Biochemist: What is the target, and where does the binder sit?

Structural biologist: It is a phage head closure protein from Enterococcus. The binder, a nanobody, is modelled against several strands, their neighbouring loops and a short stretch of helix.

Biochemist: The target sequence is: MPLIKTSDLRERVSFVEKKTIKDDRGQPKTTEVEVATVWASIKEQMFKDKVATVGTVLEGTISFIIRYKQDFDINTNMKVKWNNETYEIVDYSKGVFGQDFTVISARLV

The starting nanobody is: QLQLVESGGGLVQAGGSMRLSCAASRNITDYYTGWHRQAPGKQRELVAKIGNHWTLYADSVKGRFTISRDNTKNTVYLQMNSLKVEDTAVYYCAAHDFLGLSAYWGQGTQVTVSS

Co-folded model of the target and the binder:
Amino acid sequence: MPLIKTSDLRERVSFVEKKTIKDDRGQPKTTEVEVATVWASIKEQMFKDKVATVGTVLEGTISFIIRYKQDFDINTNMKVKWNNETYEIVDYSKGVFGQDFTVISARLV
Amino acid sequence: QLQLVESGGGLVQAGGSMRLSCAASRNITDYYTGWHRQAPGKQRELVAKIGNHWTLYADSVKGRFTISRDNTKNTVYLQMNSLKVEDTAVYYCAAHDFLGLSAYWGQGTQVTVSS
């Protein structure tokens, strides 16, 4: 029984990455460039053993669930924009739940 | 259901090394996997954990233990070097899904470090 359905993907999220351009004086300037905007479901991570997660890399992360098939290749250098907030990607797993979804663990910046 | 089977435990002298293995029945890249331990009379504690793009160690084992995995064999390893008597415990393999909804535990393997 799948825990995630396509109909659950009701939020719009954007993936961005840094790109170096030159300013008016020819000096390097880092800016964010949108890579993609996709439908997602957002879930707060709930671990039964909270002692195993407090003070770890997983503390304070939420999950963004997107379709497995996408026109871009996700990587950990990207950030997720949602609800006027920016999330850094901590980890992700592609092809979960029968290769239908990608689950992304991310933390508010 | 995900099944986890530990192996590699036993008796070792202080200063020695030991490698634990945890064979998983399904693809481990769908899970955060790792090792916990429980000494007699103490609470179970996290030892090490591995995701797809990170690792984490308890302060007490950092620099001495190394977690790794072989995704083609669905197996997680814990290399334990410079073992101390206080490392004596039952070591459990554990896995948590990326959403945190389910946790799976192995049966445990005893590690005994003698002085």

Numbering runs sequentially along each chain, without an antibody scheme. What evidence are we discussing?

Structural biologist: Every structure and binding outcome here is computed, and none is measured. Each mutant is built from, and compared with, the best design so far, called the reference.

Biochemist: Which way does affinity move with D30E, Y32V and L99Y?

Structural biologist: Downward, in the prediction. In CDR1, Glu30 trades a hydrogen bond to target Ser93 for contact with Val96. Val32 only grazes target Leu58, whereas tyrosine meets Phe47, Leu58 and Asp91 and bonds to Ser105. In CDR3, Tyr99 reaches further but loses a backbone bond to target Met46. Removing the Tyr32 ring plausibly hurts, though no mutation is isolated.

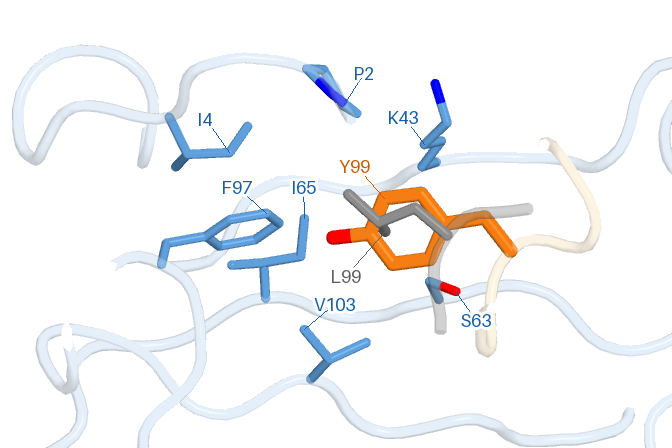
L99Y near target Lys43, Ile65 and Phe97, with the old side chain gray, the new one orange and target residues blue. Only one of the repeated predictions is pictured each time, with dashes for its possible hydrogen bonds; only those that persist from model to model count as bonds in the text.

Biochemist: How does the L56V, L99R mutant fare against the reference?

Structural biologist: It is predicted to fare far worse, with no reliable placement on the target. In the reference, CDR2's Leu56 rests on target Thr56, and binder Leu99 lies against target Ile65 and Phe97. That greasy patch may suit a charged arginine poorly.

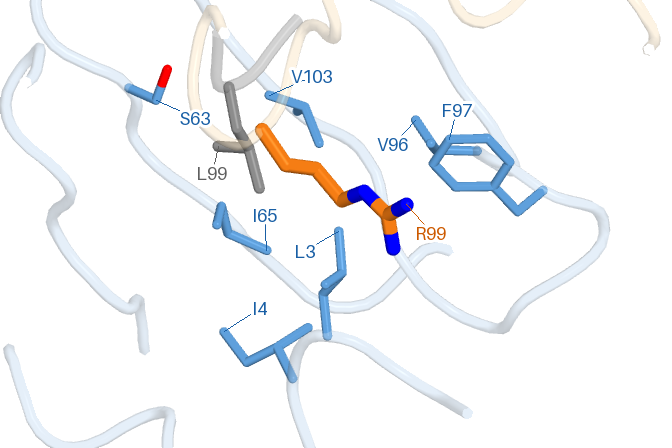
L99R beside target Ile65, Phe97 and Val103.

Biochemist: Does the nanobody bind better with Y32I, F98Q and G100L?

Structural biologist: No, far worse by prediction, and its position becomes uncertain. Two binder rings go at once: Tyr32, and Phe98, which covers target Asp91, Tyr92, Ser93 and Val103. Leucine may also crowd the spot where binder Gly100 skims target Met46, Phe47 and Lys48.

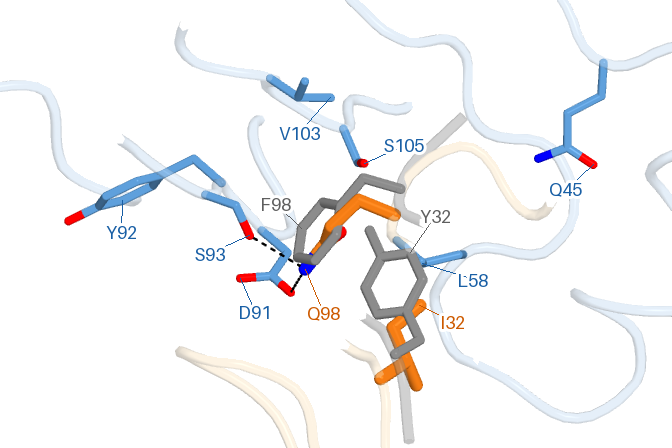
F98Q and Y32I among target Leu58, Asp91, Tyr92 and Val103.

Biochemist: What's the verdict on L99N with G100V?

Structural biologist: Strongly unfavourable, with much weaker predicted binding and no dependable complex. Asparagine may be too short and polar to replace leucine against target Ile65 and Phe97, while valine could restrict a CDR3 conformation that glycine allows.

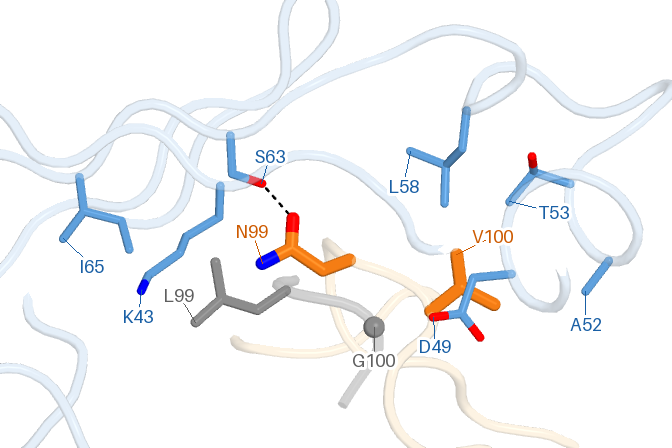
L99N and G100V near target Lys43, Asp49, Leu58 and Ile65.

Biochemist: Where does affinity go with G51K and N52M?

Structural biologist: Sharply downward in the model, which settles on no clear arrangement. In the reference's CDR2, Gly51 brushes target Asp91, and binder Asn52 hydrogen-bonds to target Asp91 and Tyr92. Methionine lacks asparagine's amide, and lysine may not fit, even with an acid nearby.

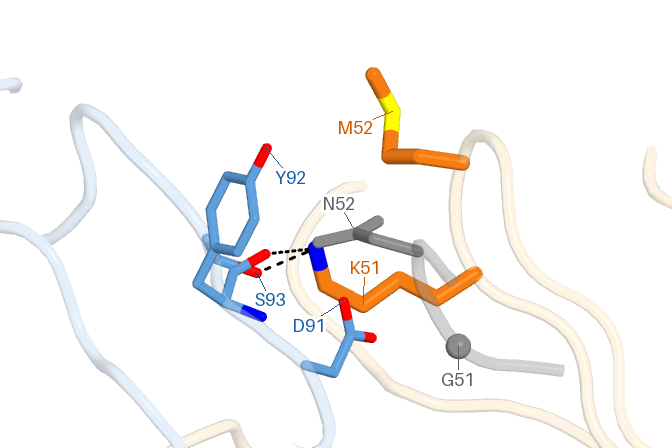
N52M and G51K beside target Asp91, Tyr92 and Ser93.

Biochemist: Briefly, how does W54L with F98V compare?

Structural biologist: It fares better in the prediction and becomes the reference. In CDR2, Leu54 gives up tryptophan's hydrogen bond to target Asp91 and contact with Val57, but stays against Leu58 and Asp91 and adds Val90. Binder Val98 keeps target Ser93 and Val103 and gains Val96, losing Asp91, Tyr92 and a backbone bond to Gln45. Binder Asp30 also switches from target Ser93 to Phe97. Both replacements remain hydrophobic, but the contacts don't reveal which one helps.

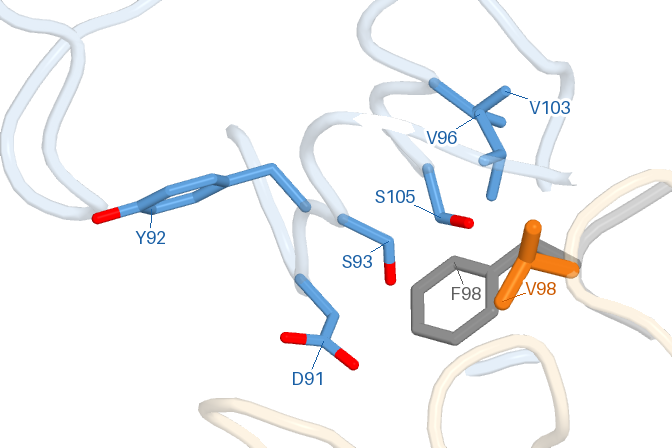
F98V among target Ser93, Val96 and Val103.

Biochemist: Is binding better with G51W and N52W?

Structural biologist: No, it is expected to be far worse, and no convincing complex emerges. Binder Asn52 bonds to target Asp91 and Ser93 in this reference. Two tryptophans probably overfill a close polar approach, consistent with the earlier enlargement of this pair.

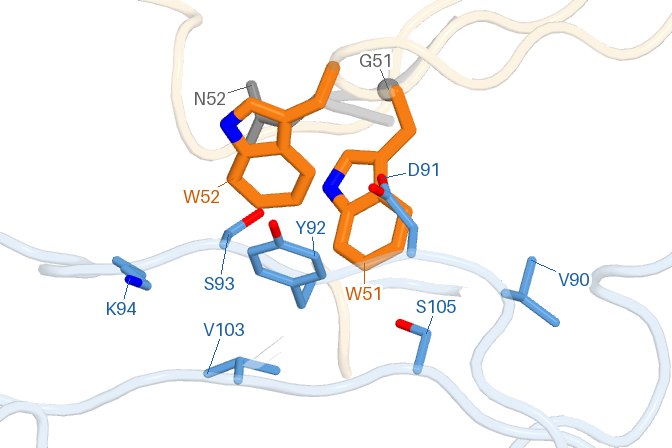
N52W and G51W overlaid on the reference pose, near target Asp91, Tyr92 and Ser93.

Biochemist: What's the call on D30H plus A103L?

Structural biologist: Favourable: predicted binding improves, and both carry forward. Binder His30 leaves target Phe97, hydrogen-bonds to Ser93 and the Gly95 backbone, and lies against Gly95 and Val96. In CDR3, Leu103 reaches target Lys48, where alanine has no lasting contact. Either gain could outweigh the hydrogen bonds that binder His53 loses to target Asp91 and Tyr92.

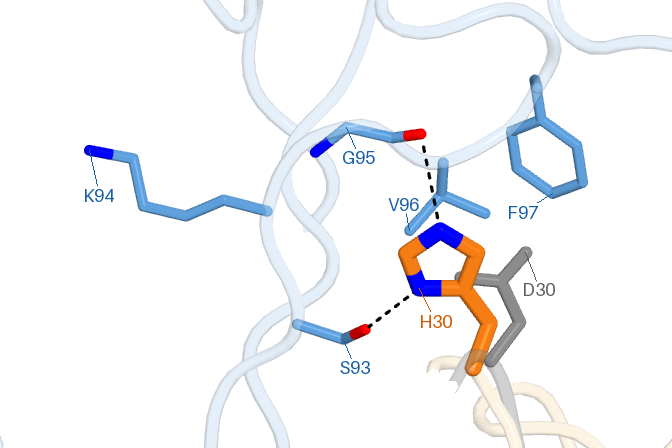
D30H beside target Ser93, Gly95, Val96 and Phe97.

Biochemist: Which direction does affinity take with T29I, V98F and L99Q?

Structural biologist: Upward, as computed, making this the reference. Binder Phe98 again spreads over target Asp91 and Tyr92. Binder Gln99 loses target Val103 but retains Ile65 and Phe97, perhaps because it is long enough to pack while staying uncharged. Both gain backbone hydrogen bonds to target Ser63. Binder residue 29 hardly meets target Ser93 before or after, so the CDR3 changes seem the likelier contributors.

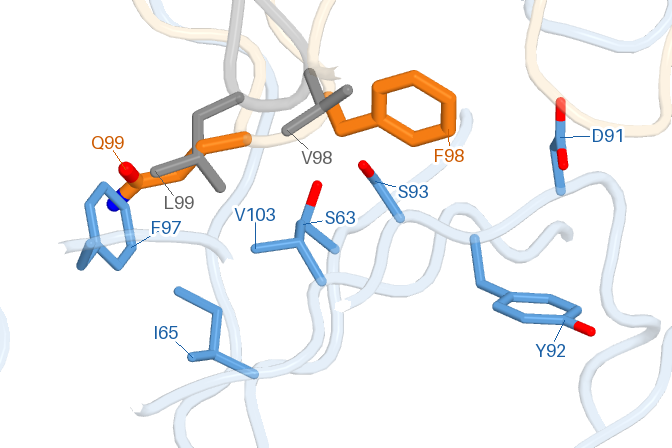
L99Q and V98F among target Ser63, Ile65, Tyr92 and Phe97.

Biochemist: How does the G51Y, F98H mutant do?

Structural biologist: Far worse, according to the prediction, with no trustworthy binding geometry. Histidine is more polar than phenylalanine and may cover target Tyr92 and Val103 less well. Alternatively, replacing binder Gly51 beside target Asp91 could be enough, since every mutant enlarging it does badly.

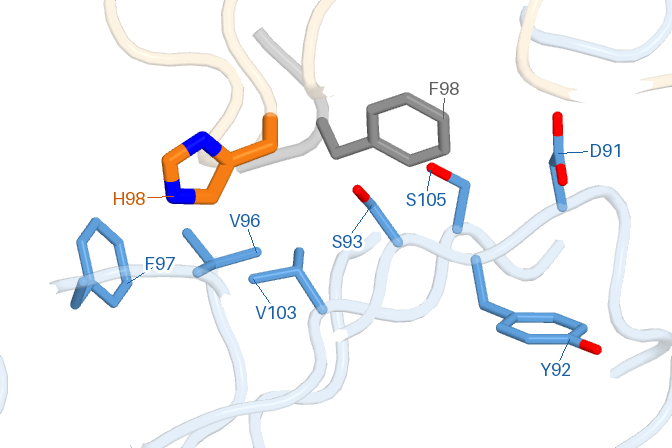
F98H overlaid on the reference pose, near target Tyr92, Ser93 and Val103.

Biochemist: Do Y32H and L54F improve binding?

Structural biologist: No, modelled binding is worse. Binder His32 keeps target Leu58 and hydrogen-bonds to Asp91, but loses Ser105, probably for lack of reach. Binder Phe54 retains target Val57 and Leu58 while losing Val90 and the backbone bond to Asp91. Like tryptophan, it may fit there less neatly than leucine.

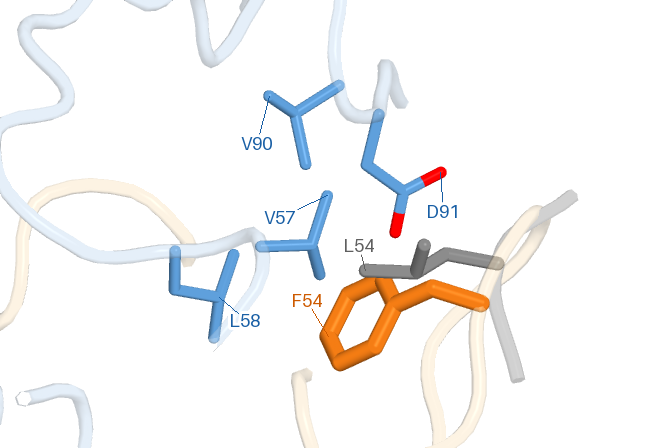
L54F among target Val57, Leu58, Val90 and Asp91.

Biochemist: And the verdict on L56D with L101W?

Structural biologist: Very unfavourable, with far weaker computed binding. Binder Asp56 loses leucine's hold on target Thr56 and Val57. In CDR3, Trp101 leaves target Pro2 and Met46 for a surface including Lys43, Gln45 and Asp49. The nanobody shifts, separating its His30 from target Gly95, so the broad new contact apparently fails to repay the disruption.

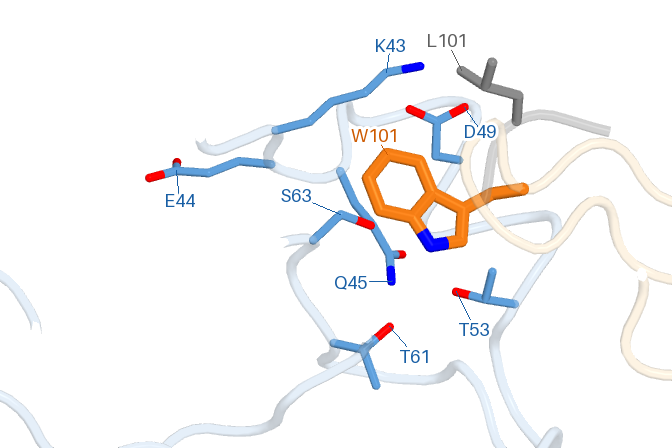
L101W near target Lys43, Gln45 and Asp49, with the reference laid onto the mutant's pose.

Biochemist: Which way do Y32R and L54D send affinity?

Structural biologist: Steeply downward in the prediction, which cannot place the binder with confidence. Aspartate would put a negative charge where binder Leu54 meets target Val57, Leu58, Val90 and the acidic Asp91, a likely mismatch. Arginine also removes the binder's ring beside target Leu58.

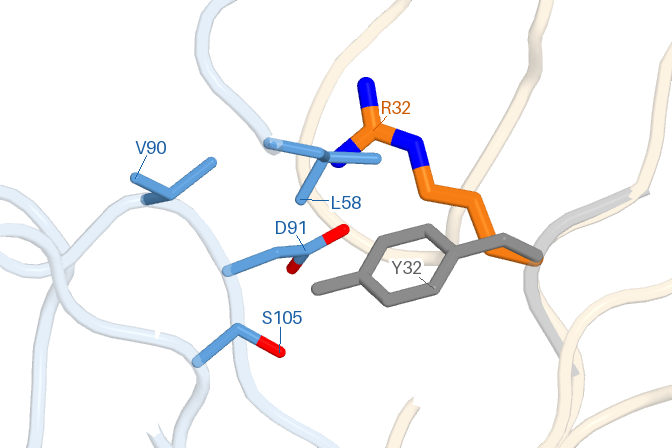
Y32R overlaid on the reference pose, near target Leu58, Asp91 and Ser105.

Biochemist: How does Y32R fare alongside L56A and L101K?

Structural biologist: It is predicted to fare far worse. Binder Arg32 forms a salt bridge with target Asp91 and keeps the Ser105 bond, but binder Ala56 loses target Thr56 and Val57. Binder Lys101 keeps target Met46, drops Pro2 and adds a backbone bond to Lys48. Binder Leu54 and Phe98 lose backbone bonds too. An attractive charge pair seemingly cannot offset these losses.

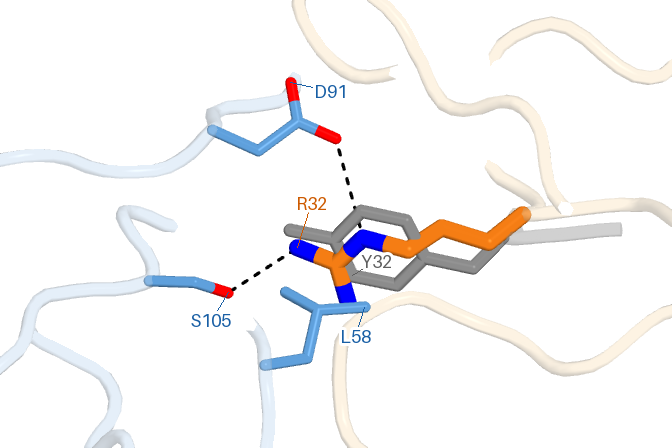
Y32R beside target Leu58, Asp91 and Ser105.

Biochemist: Does it bind more tightly with S102K and L103A?

Structural biologist: No, more weakly, in the model. Binder Leu103 lies against target Phe47, Asp49 and Ala52 in the reference, while binder Ser102 only brushes that phenylalanine. Neither replacement keeps a steady contact, so lost leucine packing is the simplest inference.

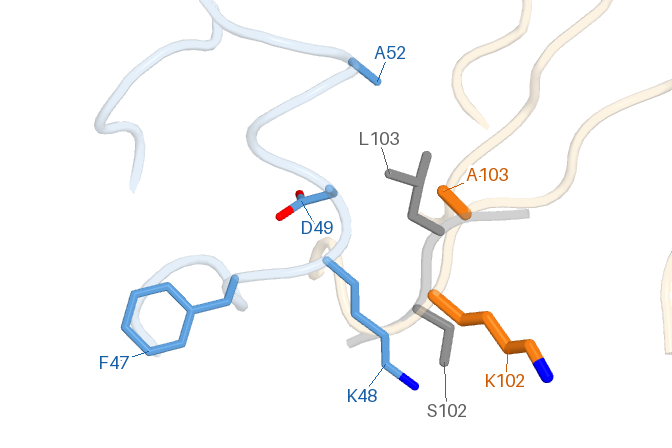
L103A and S102K near target Phe47, Asp49 and Ala52.

Biochemist: What's the verdict on Y32F, F98Y and L103D?

Structural biologist: Unfavourable, with weaker binding expected. Lacking the hydroxyl, binder Phe32 loses target Ser105. Binder Asp103 merely grazes target Lys48 and Asp49, and the latter may repel it. Binder Tyr98 keeps the ring's contacts and adds hydrogen bonds to target Asp91 and Ser105, so it need not be at fault.

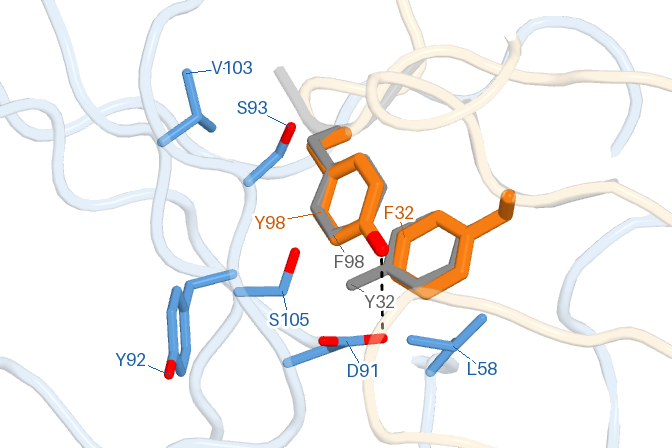
F98Y and Y32F among target Leu58, Asp91, Val103 and Ser105.

Biochemist: Which design ranks highest overall?

Structural biologist: The one carrying T29I, D30H, W54L, L99Q and A103L, with Phe98 as at the start. It has a confidently modelled interface and is predicted to bind far better than the starting nanobody.

Its sequence is: QLQLVESGGGLVQAGGSMRLSCAASRNIIHYYTGWHRQAPGKQRELVAKIGNHLTLYADSVKGRFTISRDNTKNTVYLQMNSLKVEDTAVYYCAAHDFQGLSLYWGQGTQVTVSS

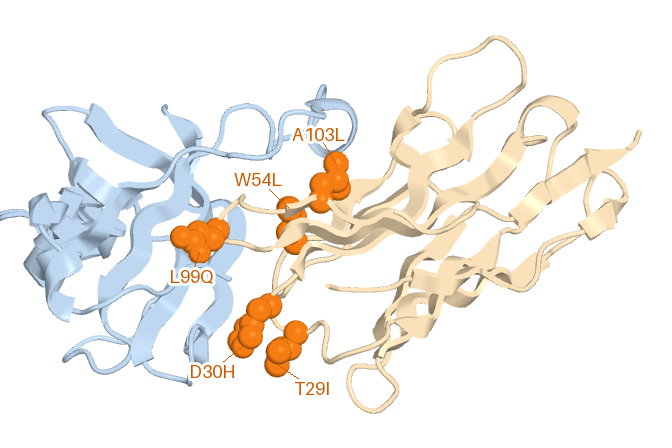
The whole final complex, with the target pale blue, the binder pale orange and side chains that differ from the start as orange spheres.

Biochemist: So what does this target want from a binder?

Structural biologist: The predictions favor hydrogen bonds along the target strand from Val90 to Val96, flanked by hydrophobic packing. On the binder, His30, Asn52 and His53 supply polar groups, Tyr32 offers a ring for target Leu58 and a hydroxyl for Ser105, and Phe98 lies across the strand. Leucines suit binder positions 54, 56, 101 and 103, while the binder's uncharged Gln99 sits against target Ile65 and Phe97.

They also favor keeping glycine at binder positions 51 and 100, the latter bonding backbone to backbone with target Met46 and Phe47. Because the mutations come in groups, each preference is an inference. With that caution, the predictions argue against enlarging those glycines, replacing Tyr32, shortening the leucines, or putting charges on the hydrophobic patches.